Mutating a minibinder against a heme-degrading domain-containing protein

The target is a heme-degrading domain-containing protein from the Rhizobium/Agrobacterium group: MSDLKTVLEQERRLVLPKFDEDIAFELGTIGWRIATERQLPIAIDIRTFDRQIVYLSRPGASSNNSEWVRRKANTVRRFLKSTYRIVLEQGREGEFSPKTGADIADYVMAGGGFPIVVQNAGIIGSLTISGLTGEEDHALAAQILMEHLKIDPA

The starting binder is: GENLYQFQAEVDTEEQVEAFLAKLRAFIKEQAKPGSKVKFEVAVVPGDKRGTFEVLARIIIDDD

Backbone model:
């Protein structure tokens, strides 16, 4: 179980020197390999905030995973944080408070959305996993980025 | 100029999905000159038959 300190450190460390279509493809390929080797019933989504670039869904993934990835990605775009960070900060999963204006139809507090951060450009998109627990989805998103960056787990 | 490429297939195995992704990546590298702007969308979803996969790609290469 990752605590908030660990998640904050992941967000600071997992910064790409660049991001383009080739990097998005590589991230997707890493995720597909891990999920296939471990037989995980997940969807993997990689996008800029403007458009989805890569969407990969394995057998056994719920038919709702495309909606879950959309809501998690929207949450990263709006709050500029990993979605599991938000869960840890709020102490719960599920719907945002109505006062936020972040409707459950389009947003969700559930782990698995991770910001794509580019050195000298900031947060420009998201890498999102759906299909496991929120904590496990988050851990896999972080793992994909760590493997790409050749960073050892903390 | 801007060139659009589209690919669609149903494949039977995870190995064939990996082969499709590898071919797609190689195709982009072959078609795109240095400095070209490349946009693509690629999706792999469960196919109509149990255990198969539908693979789709849409690629735009602008080499202006």
């Amino acid at each position: 179980m990752s605590d908030l300190k660990t998640v904050l450190e992941q967000e600071r460390r997992l910064v790409l020197p660049k991001f383009d279509e080739d990097i998005a493809f590589e991230l997707g390929t890493i995720g597909w390999r891990i999920a296939t080797e471990r037989q995980l019933p997940i969807a993997i989504d990689i996008r800029t905030f403007d458009r989805q670039i890569v969407y990969l869904s394995r057998p056994g993934a719920s038919s709702n995973n495309s909606e879950w990835v959309r809501r998690k990605a929207n949450t990263v775009r709006r709050f500029l944080k990993s979605t599991y960070r938000i869960v840890l900060e709020q102490g719960r999963e599920g719907e945002f408070s109505p006062k936020t204006g972040a409707d459950i139809a389009d947003y969700v507090m559930a782990g698995g959305g991770f910001p794509i951060v580019v050195q000298n450009a900031g947060i420009i998109g998201s890498l999102t996993i759906s299909g496991l627990t929120g904590e496990e989805d988050h851990a896999l998103a972080a793992q994909i980025l760590m493997e790409h960056l050749k960073i050892d787990p903390a | 100029g801007e060139n659009l490429y589209q690919f669609q297939a149903e494949v039977d195995t995870e190995e064939q999905v990996e082969a499709f992704l590898a071919k797609l990546r190689a195709f982009i590298k072959e078609q795109a000159k240095p400095g070209s702007k490349v946009k693509f969308e690629v999706a792999v979803v469960p196919g109509d038959k149990r255990g198969t996969f539908e693979v789709l790609a849409r690629i735009i290469i602008d080499d202006d």

All structures and binding outcomes here are predictions drawn from computed models, not measurements.

1. Q: True or false: with E to Q at binder position 14, R to K at 25 and F to Y at 53, predicted binding falls below that of the parent, the best design so far? A: True, it binds less well in the model. On the binder's helix, Q14 still meets target T36 but loses the salt bridge to R58, while K25 keeps target F25 but loses the bridges to D22 and E26. On the third strand, Y53 retains target W32 and P59. The lost charge pairs may explain the drop, though no mutation is tested alone.

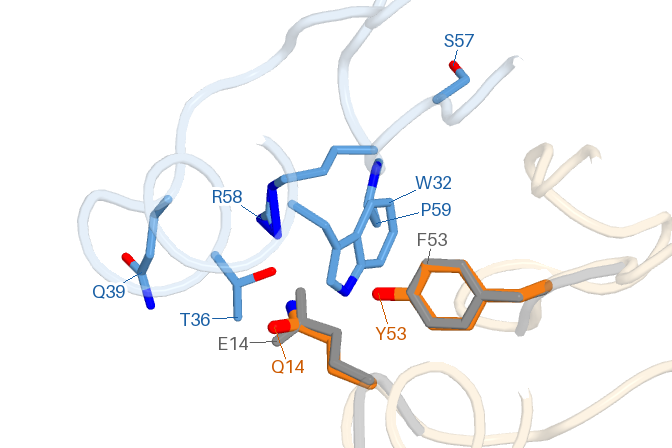
E to Q at 14 and F to Y at 53 near target W32, T36, R58 and P59, with old side chains gray, new ones orange and target residues blue. Here and below, any dashes link polar atoms that lie close in one sampled model; the text goes by what most predictions agree on, which may be fewer bonds.

2. Q: Up, down, or flat: predicted binding after R to Y at position 25 and A to L at 43? A: Flat, so the parent stays. Y25 rests against target F25 without arginine's salt bridges, and position 43, on the second strand, still only grazes target Y55. Binder L24 and V42 lose contact with target F25 and V54, respectively. Binder K29 gains a bridge to target D22, which may compensate.

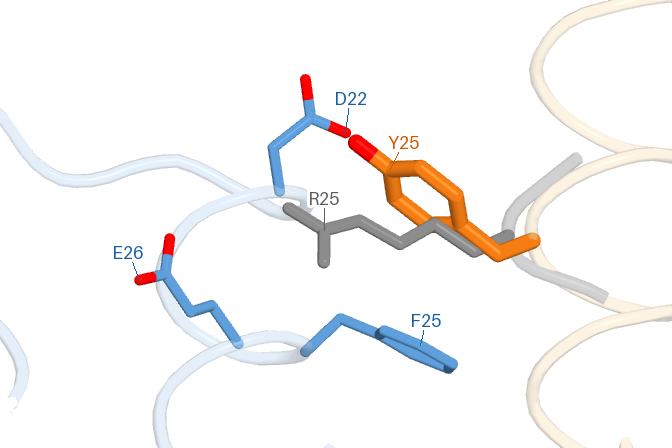
R to Y at 25 beside target D22, F25 and E26.

3. Q: Could you check whether F to S at position 40 and F to I at 53 give the target a stronger predicted partner? A: No, a roughly equivalent one, and the parent stays. F40, on the second strand, loses its backbone hydrogen bonds to target E21 and R51 and its packing with E21, F25 and I53. Position 53 leaves target W32 and P59. The binder docks differently, so the tie says little about these residues in the original arrangement.

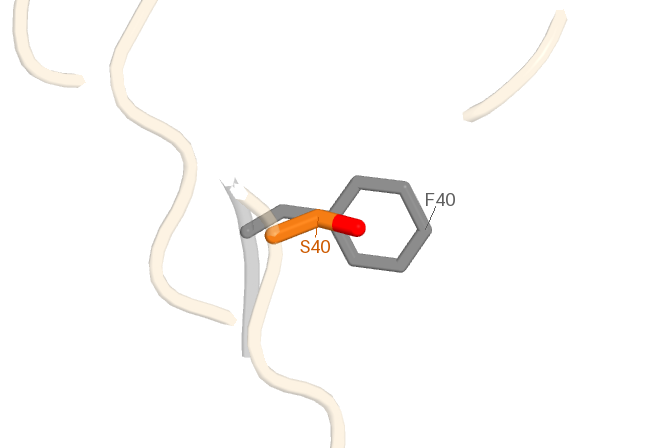
F to S at 40, with the old binder overlaid on the new pose.

4. Q: True or false: with Q to E at position 16, F to M at 40 and F to L at 53, predicted binding falls below the parent's? A: False; it binds better in the model and becomes the parent. M40 preserves all of phenylalanine's contacts with a more flexible hydrophobic chain. L53 keeps target P59 but leaves W32, and helix position 16 stays off the interface. Binder E14 gains target P59 and E18 hydrogen-bonds to W32, while V42 loses V54. The helix may settle better, but the credit belongs to the set.

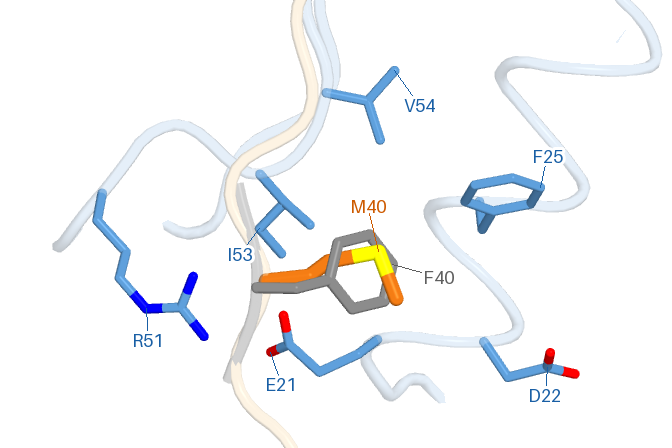
F to M at 40 near target E21, F25, R51 and I53.

5. Q: Up, down, or flat: predicted binding after A to K at position 9 and V to L at 11? A: Up, and both mutations carry forward. These first-strand positions make no lasting target contact before or after, so the effect is presumably indirect. Binder E14 gains a backbone hydrogen bond to target W32, L21 reaches T29, and R25 lies against E26. Meanwhile, binder E18 loses its hold on W32, and M40 leaves target I53.

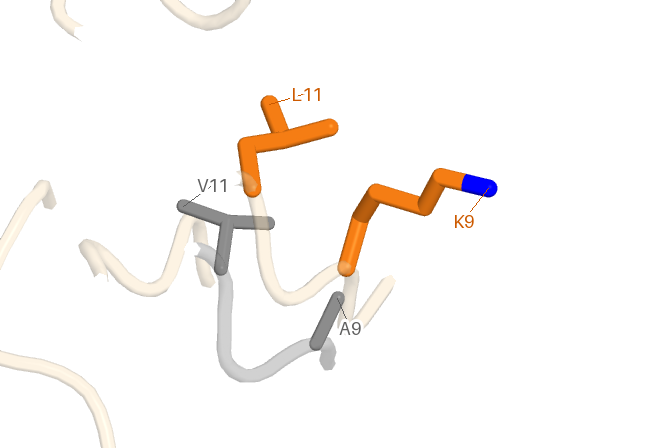
A to K at 9 and V to L at 11, with no target residue close enough to draw.

6. Q: Would E to M at position 18 and R to E at 25 give the target a stronger predicted partner? A: No, a much weaker one. On the helix, M18 lies against target W32 and R33, which glutamate only brushed. Binder E25 keeps target F25 but loses the bridges to D22 and E26, and binder K29 also lets go of D22. Placing an acid beside these target acids probably causes repulsion, though M18 may contribute too.

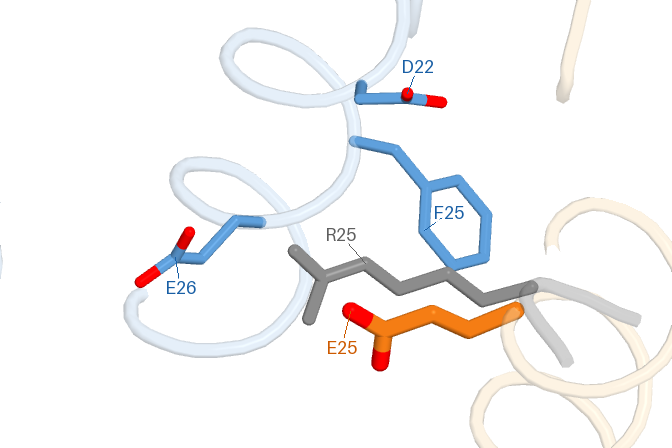
R to E at 25 beside target D22, F25 and E26.

7. Q: True or false: with L to V at position 24 and M to F at 40, predicted binding falls below the parent's? A: True, by a wide margin. The shorter V24 on the helix hardly reaches target F25. The binder slides, and F40 trades backbone bonds with target E21 and R51 for those with I53 and Y55, previously V42's partners. Binder E14 loses target W32 and P59. The starting design holds F40 without this slip, so phenylalanine alone is an unconvincing explanation.

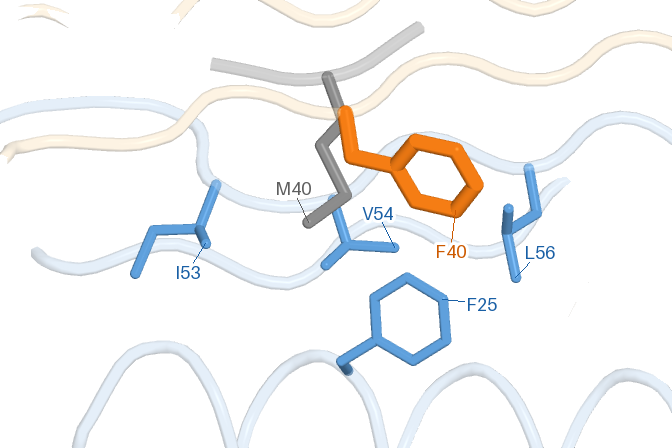
M to F at 40 near target F25, I53, V54 and L56, with the old binder overlaid on the new pose.

8. Q: Up, down, or flat: predicted binding after V to F at position 42 and V to M at 44? A: Sharply down, and the model finds no reliable placement for the binder. In the parent, these second-strand valines pair through their backbones with target I53, Y55 and S57, extending the target's sheet. V42 also contacts target F25, and V44 meets W32 and L56. Larger side chains may crowd that pairing.

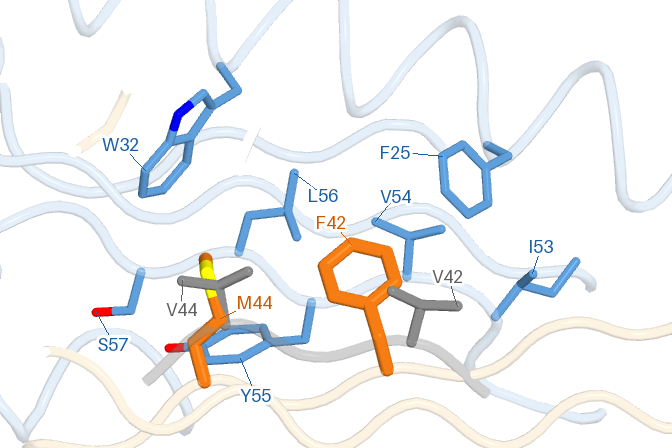
V to F at 42 and V to M at 44, overlaid on the parent's pose near target F25, W32 and I53 through S57.

9. Q: Could you check whether R to N at position 25 and V to F at 44 give the target a stronger predicted partner? A: No, a far weaker one. The binder docks another way, with neither residue engaging the target. Short, neutral asparagine cannot bridge to target D22 and E26, and phenylalanine may be too bulky for valine's place beside W32 and L56.

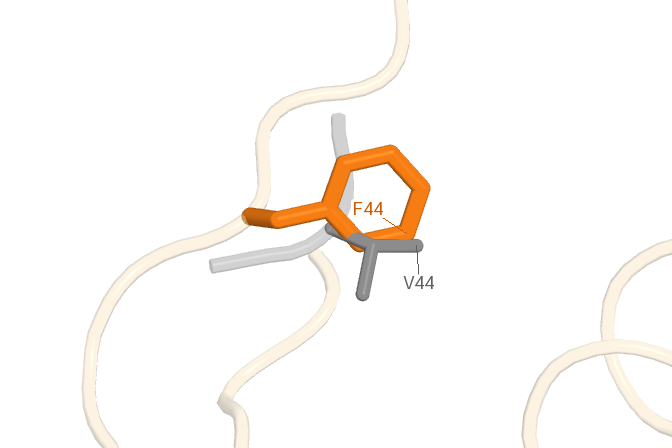
V to F at 44, with the old binder overlaid on the new pose.

10. Q: True or false: with E to Q at position 18, L to F at 24 and V to H at 44, predicted binding falls below the parent's? A: True, far below. In a changed docking arrangement, F24 still meets target F25, but Q18 loses even its light contact with W32 and R33. H44 gives up valine's packing and its backbone bonds to target Y55 and S57. A polar ring plausibly suits that hydrophobic spot poorly.

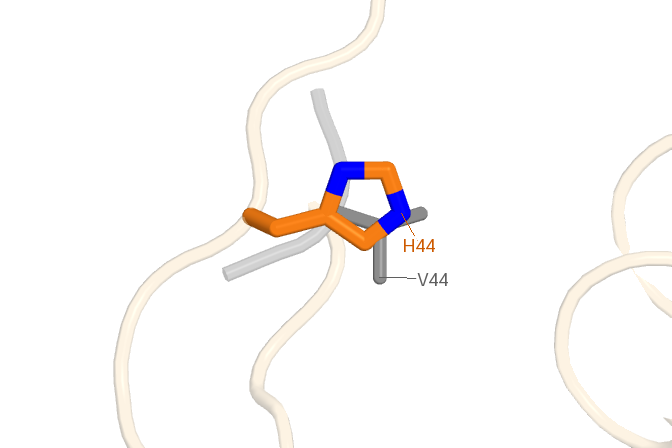
V to H at 44, with the old binder overlaid on the new pose.

11. Q: Up, down, or flat: predicted binding after Y to L at position 5 and L to K at 21? A: Down. The binder reorients, bringing first-strand position 5, previously off the interface, against target W32 and L56. On the helix, K21 loses leucine's contacts with target F25 and T29. Burying a charge there is probably costly.

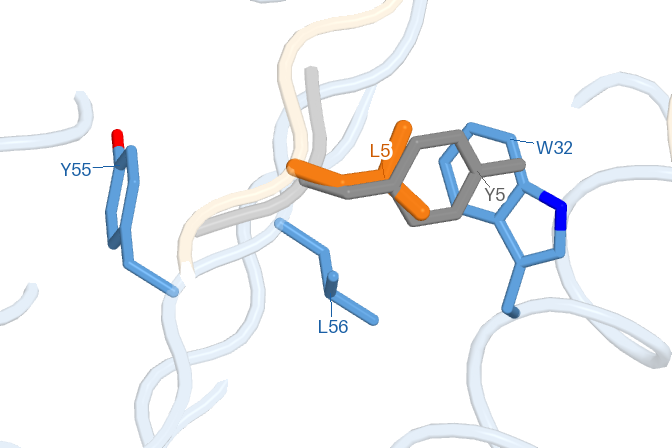
Y to L at 5 near target W32, Y55 and L56, with the old binder overlaid on the new pose.

12. Q: Would L to E at position 21, R to M at 25 and I to V at 28 give the target a stronger predicted partner? A: No, a much weaker one. The binder sits differently, and all three helix positions lose contact with target F25, which I28 only skimmed. The bridges from binder R25 disappear too. With both charges now tried at position 21, a hydrophobic residue looks preferable, although neither test is isolated.

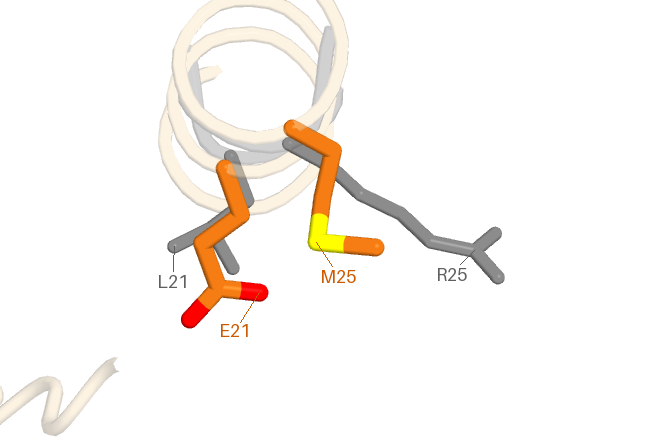
L to E at 21 and R to M at 25, with the old binder overlaid on the new pose.

13. Q: True or false: with K to P at position 9, L to P at 11 and I to V at 60, predicted binding falls below the parent's? A: True, and steeply. None of these strand positions holds the target before or after, yet the docking changes. Proline lacks the backbone NH used in sheet pairing, so the binder's own fold may be disturbed.

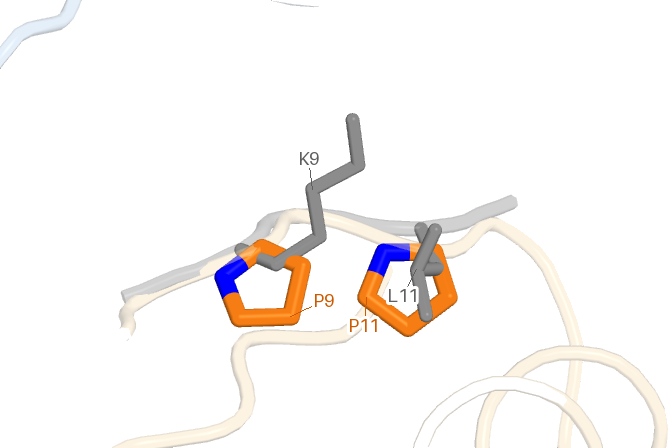
K to P at 9 and L to P at 11, with the old binder overlaid on the new pose.

14. Q: Up, down, or flat: predicted binding after E to M at position 18 and K to H at 39? A: Far down. M18 again lies against target W32 and R33, second-strand H39 meets R51 as lysine does, and binder M40 regains I53. These contacts do not explain the loss. M18 also appears in variant 6, making it suspect, perhaps because it removes a negative charge near target R33.

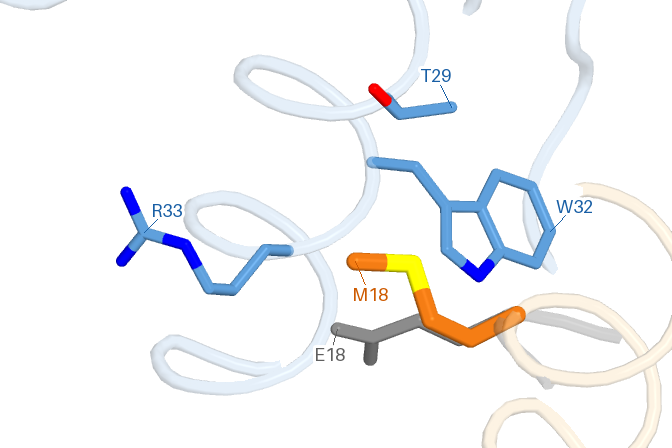
E to M at 18 near target T29, W32 and R33.

15. Q: Could you check whether E to A at position 14 and K to R at 29 give the target a stronger predicted partner? A: Yes, a stronger one, which becomes the parent. A14 keeps the backbone bond to target W32 and packing with W32 and T36, but gives up P59 and the R58 salt bridge, so that bridge appears dispensable. On the same helix, R29 maintains the bridge to target D22, and E18 regains W32. Small, helix-friendly alanine may allow a closer fit, though arginine could equally be responsible.

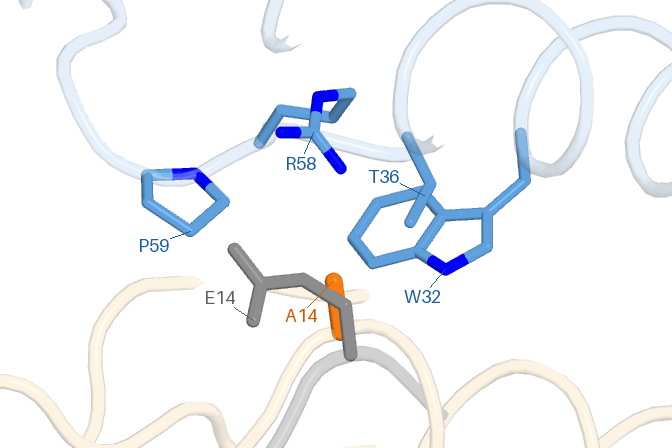
E to A at 14 near target W32, T36, R58 and P59.

16. Q: True or false: with V to A at position 42 and V to I at 44, predicted binding falls below the parent's? A: True, far below, and the model cannot place the binder with any certainty. Alanine favors strands less than valine and offers target F25 less surface, while isoleucine adds bulk beside W32 and L56. Either could upset the strand pairing.

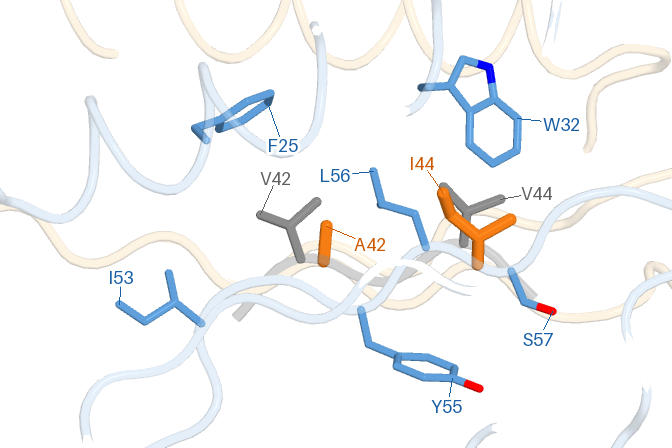
V to A at 42 and V to I at 44, overlaid on the parent's pose near target F25, W32, I53, Y55 and L56.

17. Q: Up, down, or flat: predicted binding after A to V at position 14, L to M at 21 and L to Q at 53? A: Well down. V14 loses target W32, touching T36 and E37 instead. M21 moves from target F25 to T29 and W32, and Q53 exchanges packing with W32 and P59 for a hydrogen bond to R58. Binder M40 also loses its backbone bond to target E21. The new contacts apparently fail to replace the original hydrophobic fit.

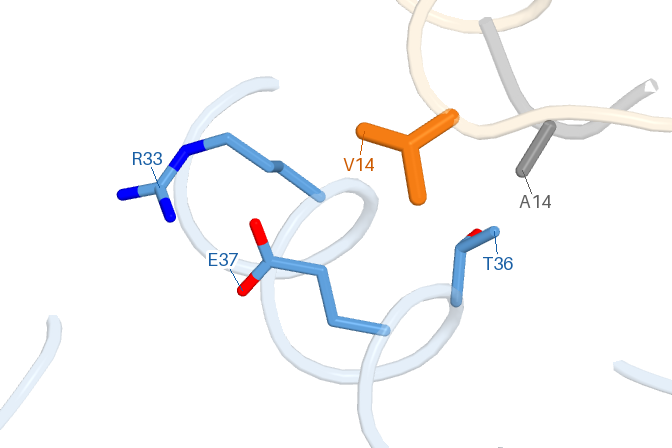
A to V at 14 near target R33, T36 and E37, with the old binder overlaid on the new pose.

The best design is variant 15, which includes the mutations of variants 4 and 5 and is predicted to bind far better than the start, with a confidently modeled interface: GENLYQFQKELDTAEEVEAFLAKLRAFIREQAKPGSKVKMEVAVVPGDKRGTLEVLARIIIDDD

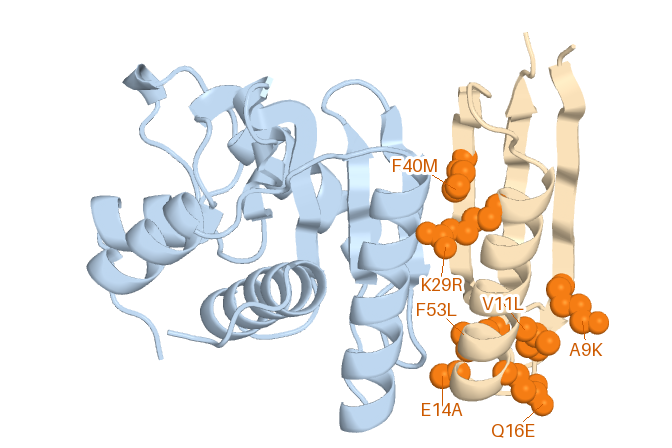
The final complex, with the target pale blue, the binder pale orange and side chains that differ from the start as orange spheres.

The predictions favor a binder that pairs a strand with target I53, Y55 and S57 while covering F25 and W32 with hydrophobic side chains. On that strand, they favor valine at binder positions 42 and 44, and accommodate M40 beside target E21, F25 and R51. On the helix, they favor a small A14 and a hydrophobic V17 against target W32, leucines at 21 and 24 against F25, and E18 near R33. Positive residues at binder positions 25 and 29 complement target D22 and E26, although a variant with tyrosine at 25 holds level. Binder L53 adds hydrophobic contact with target W32 and P59.

The predictions disfavor variants that replace V42 or V44, charge position 21, or put an acid at 25, methionine at 18 or prolines in the first strand. Since every variant combines mutations, these preferences for individual residues remain inferences.